A phenylalanine sits amid a stretch of greasy helical surface, with charged residues around the rim. That is our site on a mitochondrial glutathione S-transferase 3 from Mucoromycotina.

Here is the target: MPITIPSEYGYVLAASAASALQLVWLAAGVGGARKKAGIPYPYVYAERSQVEKADAEKEKALNLFNCAQRAHQNTLENFPAFNTMLLIGGISHPELSAGAGAVYIFGRILYATGYKTGEPKKRTRGSISYLGFLVLLYTTGSTIYTLLK

And here is our starting binder, three helices in 92 residues: GIRALIKILKEFEKALKEFDKNLEHSDDKEQVEIDIRLIRDMKKFFDKILDEFEKPINKDDPESKKMWKIMQKLVRASFEAEIEEIEEELKQ

Co-folded model of the target and the binder:
Amino acid sequence: MPITIPSEYGYVLAASAASALQLVWLAAGVGGARKKAGIPYPYVYAERSQVEKADAEKEKALNLFNCAQRAHQNTLENFPAFNTMLLIGGISHPELSAGAGAVYIFGRILYATGYKTGEPKKRTRGSISYLGFLVLLYTTGSTIYTLLK
Amino acid sequence: GIRALIKILKEFEKALKEFDKNLEHSDDKEQVEIDIRLIRDMKKFFDKILDEFEKPINKDDPESKKMWKIMQKLVRASFEAEIEEIEEELKQ
């Protein structure tokens, strides 16, 4: 017997697929930044002492590698929670959940641009992602409530 | 729909490449100018994303429309605050 999925859930599936591709793209970016910084495997980050000893050009490359790695790792760490809430919340609220998912995904990119300004506090511009995640908590809770009532 | 979202994504990528390129050749004073240009561009892209989802979400239900409106206001307020902060920095 076929299972019918409403066409509006296509927005949710697109957002989920986009988030997976974003992870792949972030991983590729880490590889590029690692090569420019000269950090060999298996080291995950450049050490603070390496950064402090480096001349300006090397310091910039090391910092960009650390930023790329941190952005990838943070996104990977949150990927299961984000996709769980997106896929569940999308059952009752497919369009709202996909929209919130889009805000989340692009907000992660704003986080990275904040680091590139040289003022670490500006990375908080990416906290817009939390607004998307909060809406997904709402849609997830709404879905569960609707199904259990 | 999706065609509009792909166009927004292409414009978003172009703005990010321009930001990275301009930072490579900037001095400290130019970096603040480059940053506010990026934030203004990002605000435009987020506005387009928020607008693109408004019609589909309005069809979902009244609660979804309300939640979306609140999120729109908060996202826009966050950008406005960031722009104001950087504009103050430029006056130095």

That phenylalanine is the target's Phe106. Each design makes a few swaps in the best binder so far, which we call the parent. Every structure is computed, and every effect comes from comparing modelled interfaces, with nothing measured.

## Design 1

Here's the takeaway for Leu9Ser + Glu82Leu: predicted binding holds steady. Serine gives up the first helix's contact from position 9 to the target's Phe106, though the binder's Met42 now reaches that ring. On the third helix, Leu82 rests against the target's Arg125 where glutamate made a salt bridge. Neither old contact looks essential, and the parent stays.

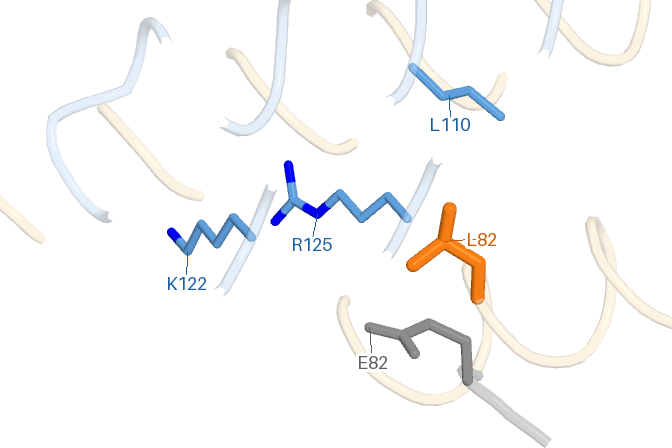
Glu82Leu near the target's Leu110, Lys122 and Arg125, with the old side chain gray, the new one orange and the target blue. The close-ups each come from a single predicted structure, whose polar contacts are dashed; the description keeps to bonds found in a majority of the models.

## Design 2

Benchmarked against the parent, Leu16Val + Leu23Tyr + Ser78Ala ranks about equally for predicted binding. Position 16 shifts from the target's Ile109 to Thr113, position 23 moves from its Lys116 to Thr117, and position 78 stays on its Ile128. Contacts are largely traded, and we keep the parent.

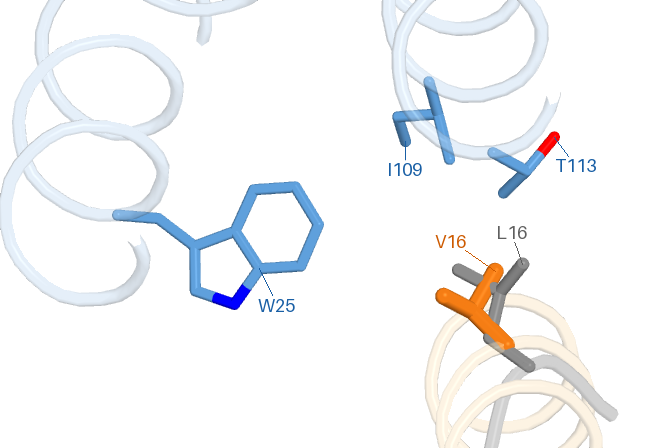
Leu16Val beside the target's Trp25, Ile109 and Thr113.

## Design 3

Applied to the parent, Gln31Glu + Met67Ile is predicted to favor binding. Position 31 only grazes the target's Thr117, before and after. On the third helix, Ile67 keeps methionine's contacts with the target's Val135 and Tyr138 and adds Leu96. A branched side chain may suit that greasy patch, and an unfavorable approach between the binder's Asp60 and the target's Glu95 also disappears. Both swaps carry forward.

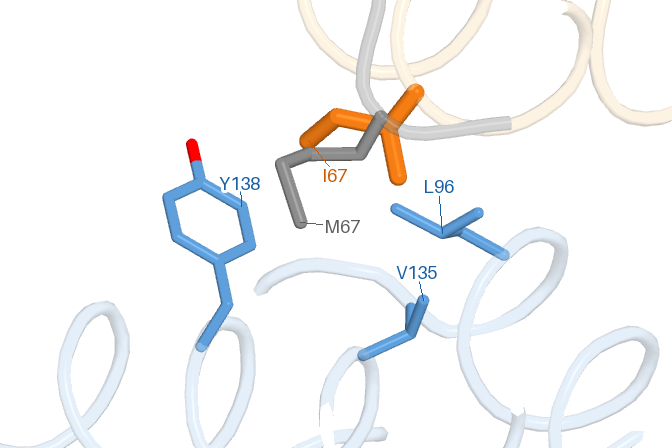
Met67Ile among the target's Leu96, Val135 and Tyr138.

## Design 4

Give the binder Leu5Met + Phe12Val + Asp60Arg, and it is predicted to bind better. Position 5 still has no steady contact. The smaller Val12 keeps the target's Phe106 but loses Ile109. Arg60, ending the second helix, newly touches the target's Pro94 and forms a salt bridge with Glu95. Reversing a charge beside an acid is a plausible explanation, though not isolated here. This becomes the parent.

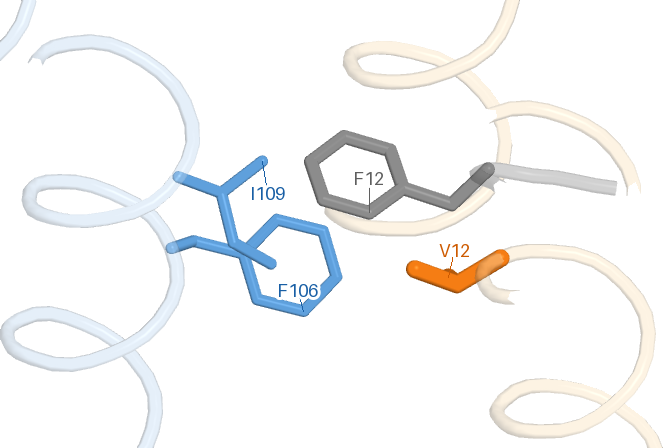
Phe12Val beside the target's Phe106 and Ile109.

## Design 5

For Ile39Glu + Ile67Met, the model expects binding to hold. On the second helix, Glu39 adds a salt bridge to the existing contact with the target's Arg125, while Met67 lets go of its Val135. The effects may cancel, or both may be small. The parent stays.

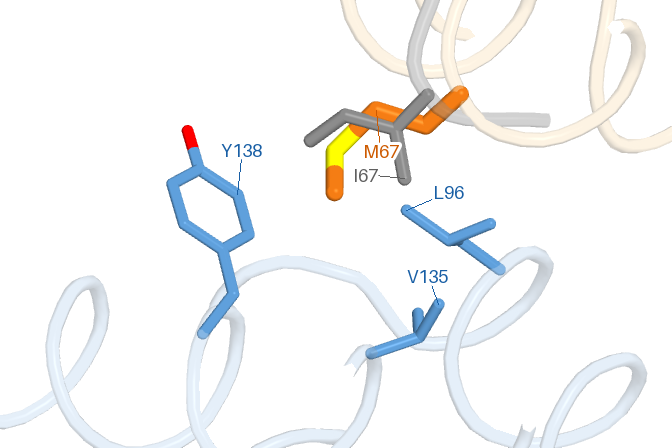
Ile67Met against the target's Leu96, Val135 and Tyr138.

## Design 6

The takeaway for Glu24Tyr + Phe53Ile is that predicted binding deteriorates. Tyr24 touches the target's Lys36, Ala61 and Leu64, but forfeits the salt bridge to Lys36. On the second helix, Ile53 keeps the target's Gly99 and trades Ala98 for Tyr11. Alanine and glycine leave a shallow surface that a flat ring may cover better. We drop both swaps.

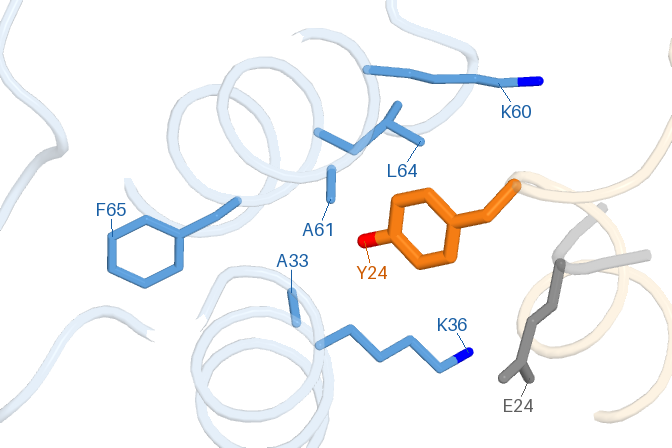
Glu24Tyr near the target's Lys36, Ala61 and Leu64, with the old binder laid onto the new pose.

## Design 7

Against the parent, Met71Arg + Phe79Ile ranks far lower for predicted binding. In the parent's third helix, Met71 nestles among the target's Ala100, Val103, Leu131 and Val135, and Phe79 touches its Leu110. The variant cannot be placed reliably, so its contacts are unknown. Burying a charge in that oily pocket is my suspect, although losing the ring could contribute. The parent stands.

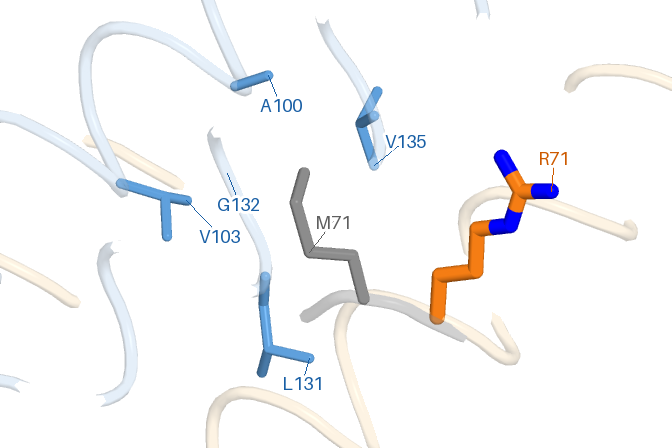
Met71Arg among the target's Ala100, Val103, Leu131 and Val135, with the variant laid onto the parent's pose.

## Design 8

Leu16Ala + Phe53Ser + Ile67Met strongly disfavors binding in the model. Ala16 loses the target's Trp25 and Ile109, Ser53 loses its Ala98 and Gly99, and Met67 slips off its Leu96. Since Met67 was tolerated in design 5, the shortened side chains at 16 and 53 look the likelier cause. Nothing carries forward.

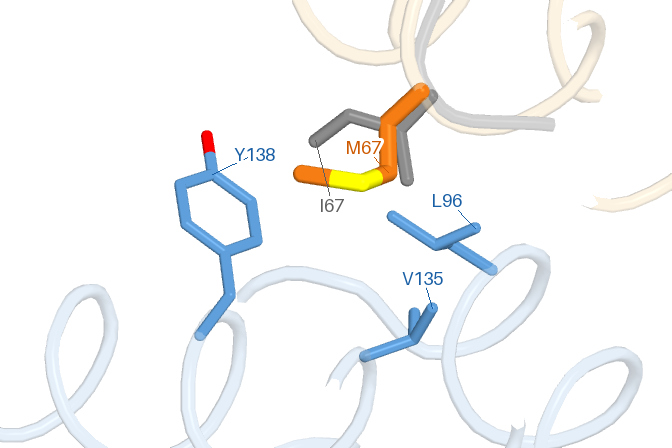
Ile67Met near the target's Leu96, Val135 and Tyr138.

## Design 9

With Phe53His + Ile67Ala, the binder is predicted to bind worse. His53 still covers the target's Ala98 and Gly99, but with a more polar ring. Ala67 merely brushes the target's Leu96 and leaves Val135 and Tyr138. New hydrogen bonds to the target's His93 apparently cannot repay the lost greasy contact, so we keep the parent.

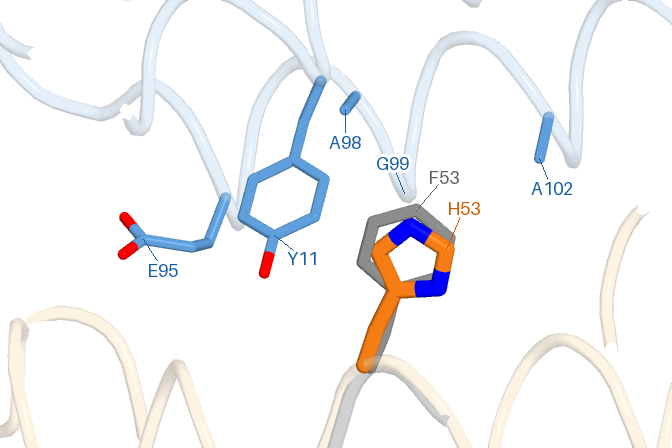
Phe53His near the target's Tyr11, Ala98 and Gly99.

## Design 10

For Leu9Phe + Phe19Tyr + Pro56Ala, the model expects binding to rise. Position 9, which had lost steady contact, now reaches the target's Ala18 and Leu21. Tyr19 keeps the target's Thr113 and Lys116 and adds Trp25, while Ala56 touches its Glu95 as proline did. The binder's Ile2 and Met5 also meet the target's Tyr11, suggesting a better seated first helix. All three swaps carry forward.

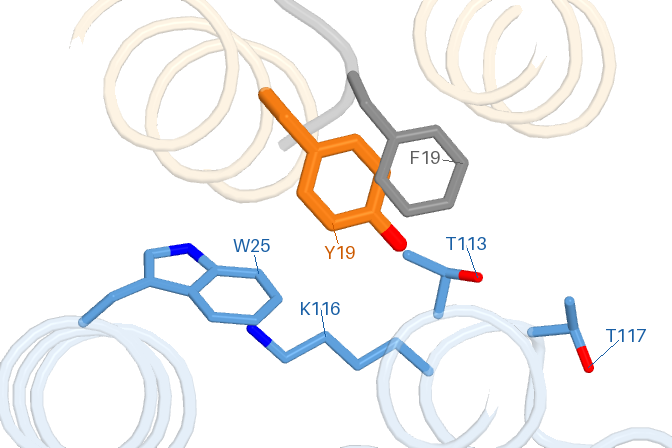
Phe19Tyr beside the target's Trp25, Thr113 and Lys116.

## Design 11

Our takeaway for Leu23Lys + Val75Thr: predicted binding is about unchanged. Position 23 remains marginal, skimming the target's Lys116, although the binder's Asp20 loses its salt bridge there. On the third helix, threonine has much the same shape as valine and keeps the target's Val103 and Ile128. The parent stays.

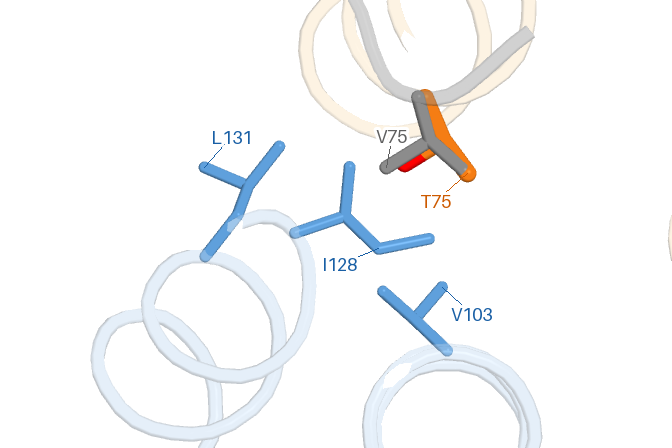
Val75Thr among the target's Val103, Ile128 and Leu131.

## Design 12

Compared with the parent, Ile2Trp + Phe9Leu ranks lower for predicted binding. Trp2 loses the target's Tyr11, and Leu9 no longer reaches its Ala18 and Leu21. The binder's Met5 leaves that tyrosine too, so the start of the first helix seems to come loose. We discard both swaps.

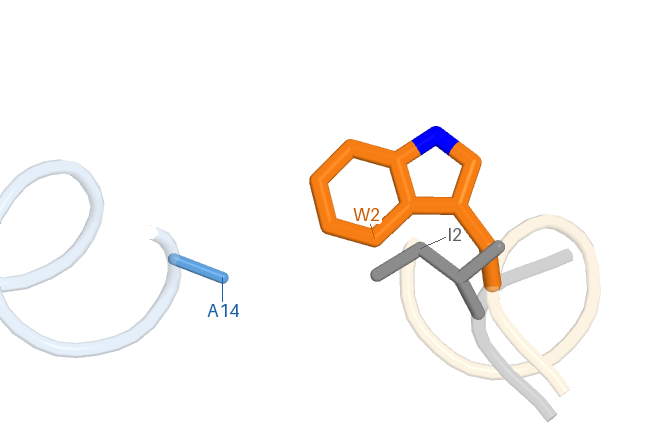
Ile2Trp near the target's Ala14, with the old binder laid onto the new pose.

## Design 13

Applied to the parent, Leu16Trp + Leu38Tyr is predicted to disfavor binding heavily. Trp16 keeps the target's Trp25 and trades Ile109 for Leu26 and Thr113. From the second helix, Tyr38 adds a hydrogen bond to that same threonine. But binder positions 2, 5 and 9 all lose contacts, as though the added bulk pries the first helix away. The parent stands.

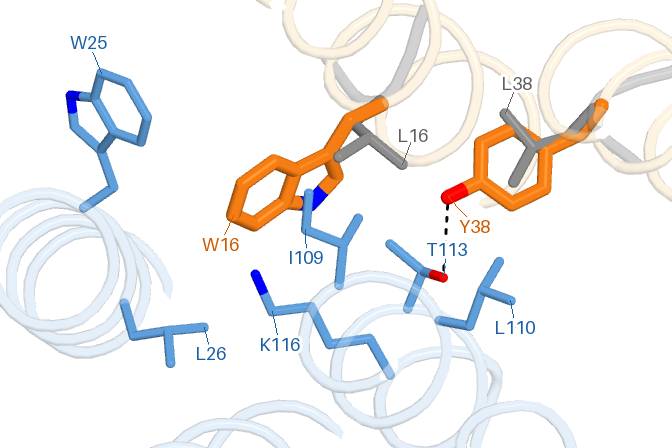
Leu16Trp + Leu38Tyr near the target's Trp25, Ile109 and Thr113, with the old binder laid onto the new pose.

## Design 14

Given Leu16Ala + His25Asn + Leu74Met, the binder is expected to bind far worse. Ala16 again loses the target's Trp25 and Ile109. Binder position 25 has no steady contact either way, and position 74 stays on the target's Leu131. That points toward position 16, where valine was tolerated earlier but alanine may be too short. We keep the parent.

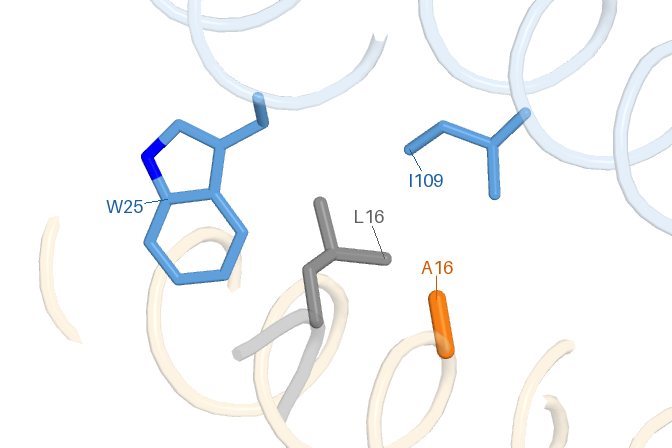
Leu16Ala facing the target's Trp25 and Ile109.

## Design 15

For Ile2Pro + Val75Thr, binding is expected to rise. Pro2 keeps the target's Tyr11, and Thr75 adds its Leu131 to Val103 and Ile128. The binder's Met5 gains the target's Ala14 and Ala15, and Phe9 gains its Ala102. Proline suits the start of a helix and may help seat this one, but Thr75's other appearance also came with a second swap, so credit stays open. This becomes the parent.

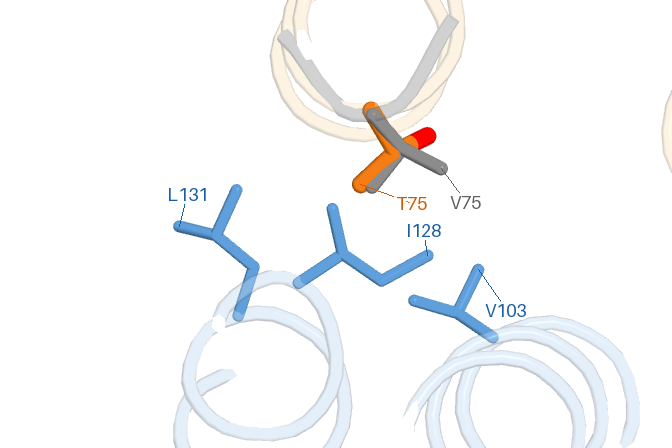
Val75Thr against the target's Val103, Ile128 and Leu131.

## Design 16

The takeaway for Trp68Phe + Ser78His: predicted binding deteriorates. On the third helix, Phe68 keeps the target's Leu96 but falls short of Gly99. His78 presses on the target's Ile128, which serine only grazed, and hydrogen bonds to the backbone of Arg125. Meanwhile the binder's Tyr19 loses the target's Trp25 and Lys116, so either swap may be shifting the fit. The parent stays.

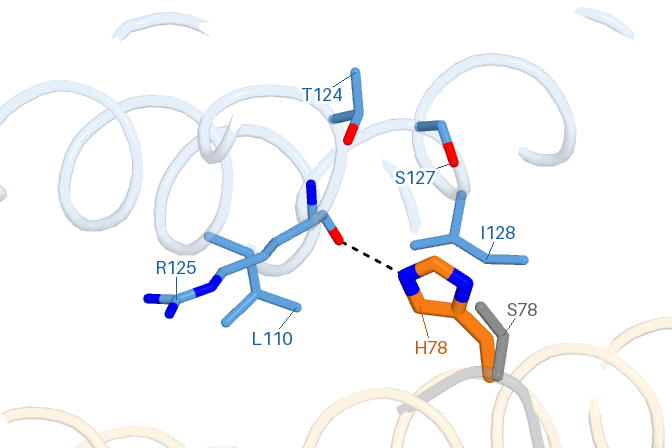
Ser78His near the target's Arg125, Ser127 and Ile128.

## What this target wants

Design 15 is our best, with a confidently modelled interface and far better predicted binding than the start: GPRAMIKIFKEVEKALKEYDKNLEHSDDKEEVEIDIRLIRDMKKFFDKILDEFEKAINKRDPESKKIWKIMQKLTRASFEAEIEEIEEELKQ

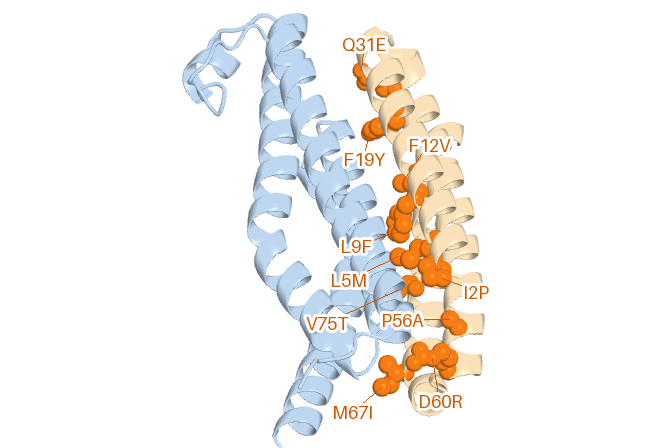
The final complex, with the target pale blue, the binder pale orange and the changed side chains as orange spheres.

The predictions favor a broad hydrophobic face across all three binder helices. On the first, they favor Pro2 and Met5 against the target's Tyr11, an aromatic at 9 reaching its Ala18, a medium aliphatic at 16 between its Trp25 and Ile109, and Tyr19 alongside. The binder's Val12, Met42, Phe45 and Phe46 gather around the target's Phe106.

Further along, they favor large rings at 53 and 68 over the target's Gly99, a substantial greasy side chain at 67, and Met71 in the pocket by the target's Val103 and Leu131. Charges fit at the rim, as with the binder's Arg60 beside the target's Glu8 and Glu95.

Since swaps always came in groups, the cautions are inferences: avoid alanine or tryptophan at 16, small or polar replacements at 53, alanine at 67, and charge at 71. An added hydrogen bond is unlikely to make up for lost hydrophobic packing.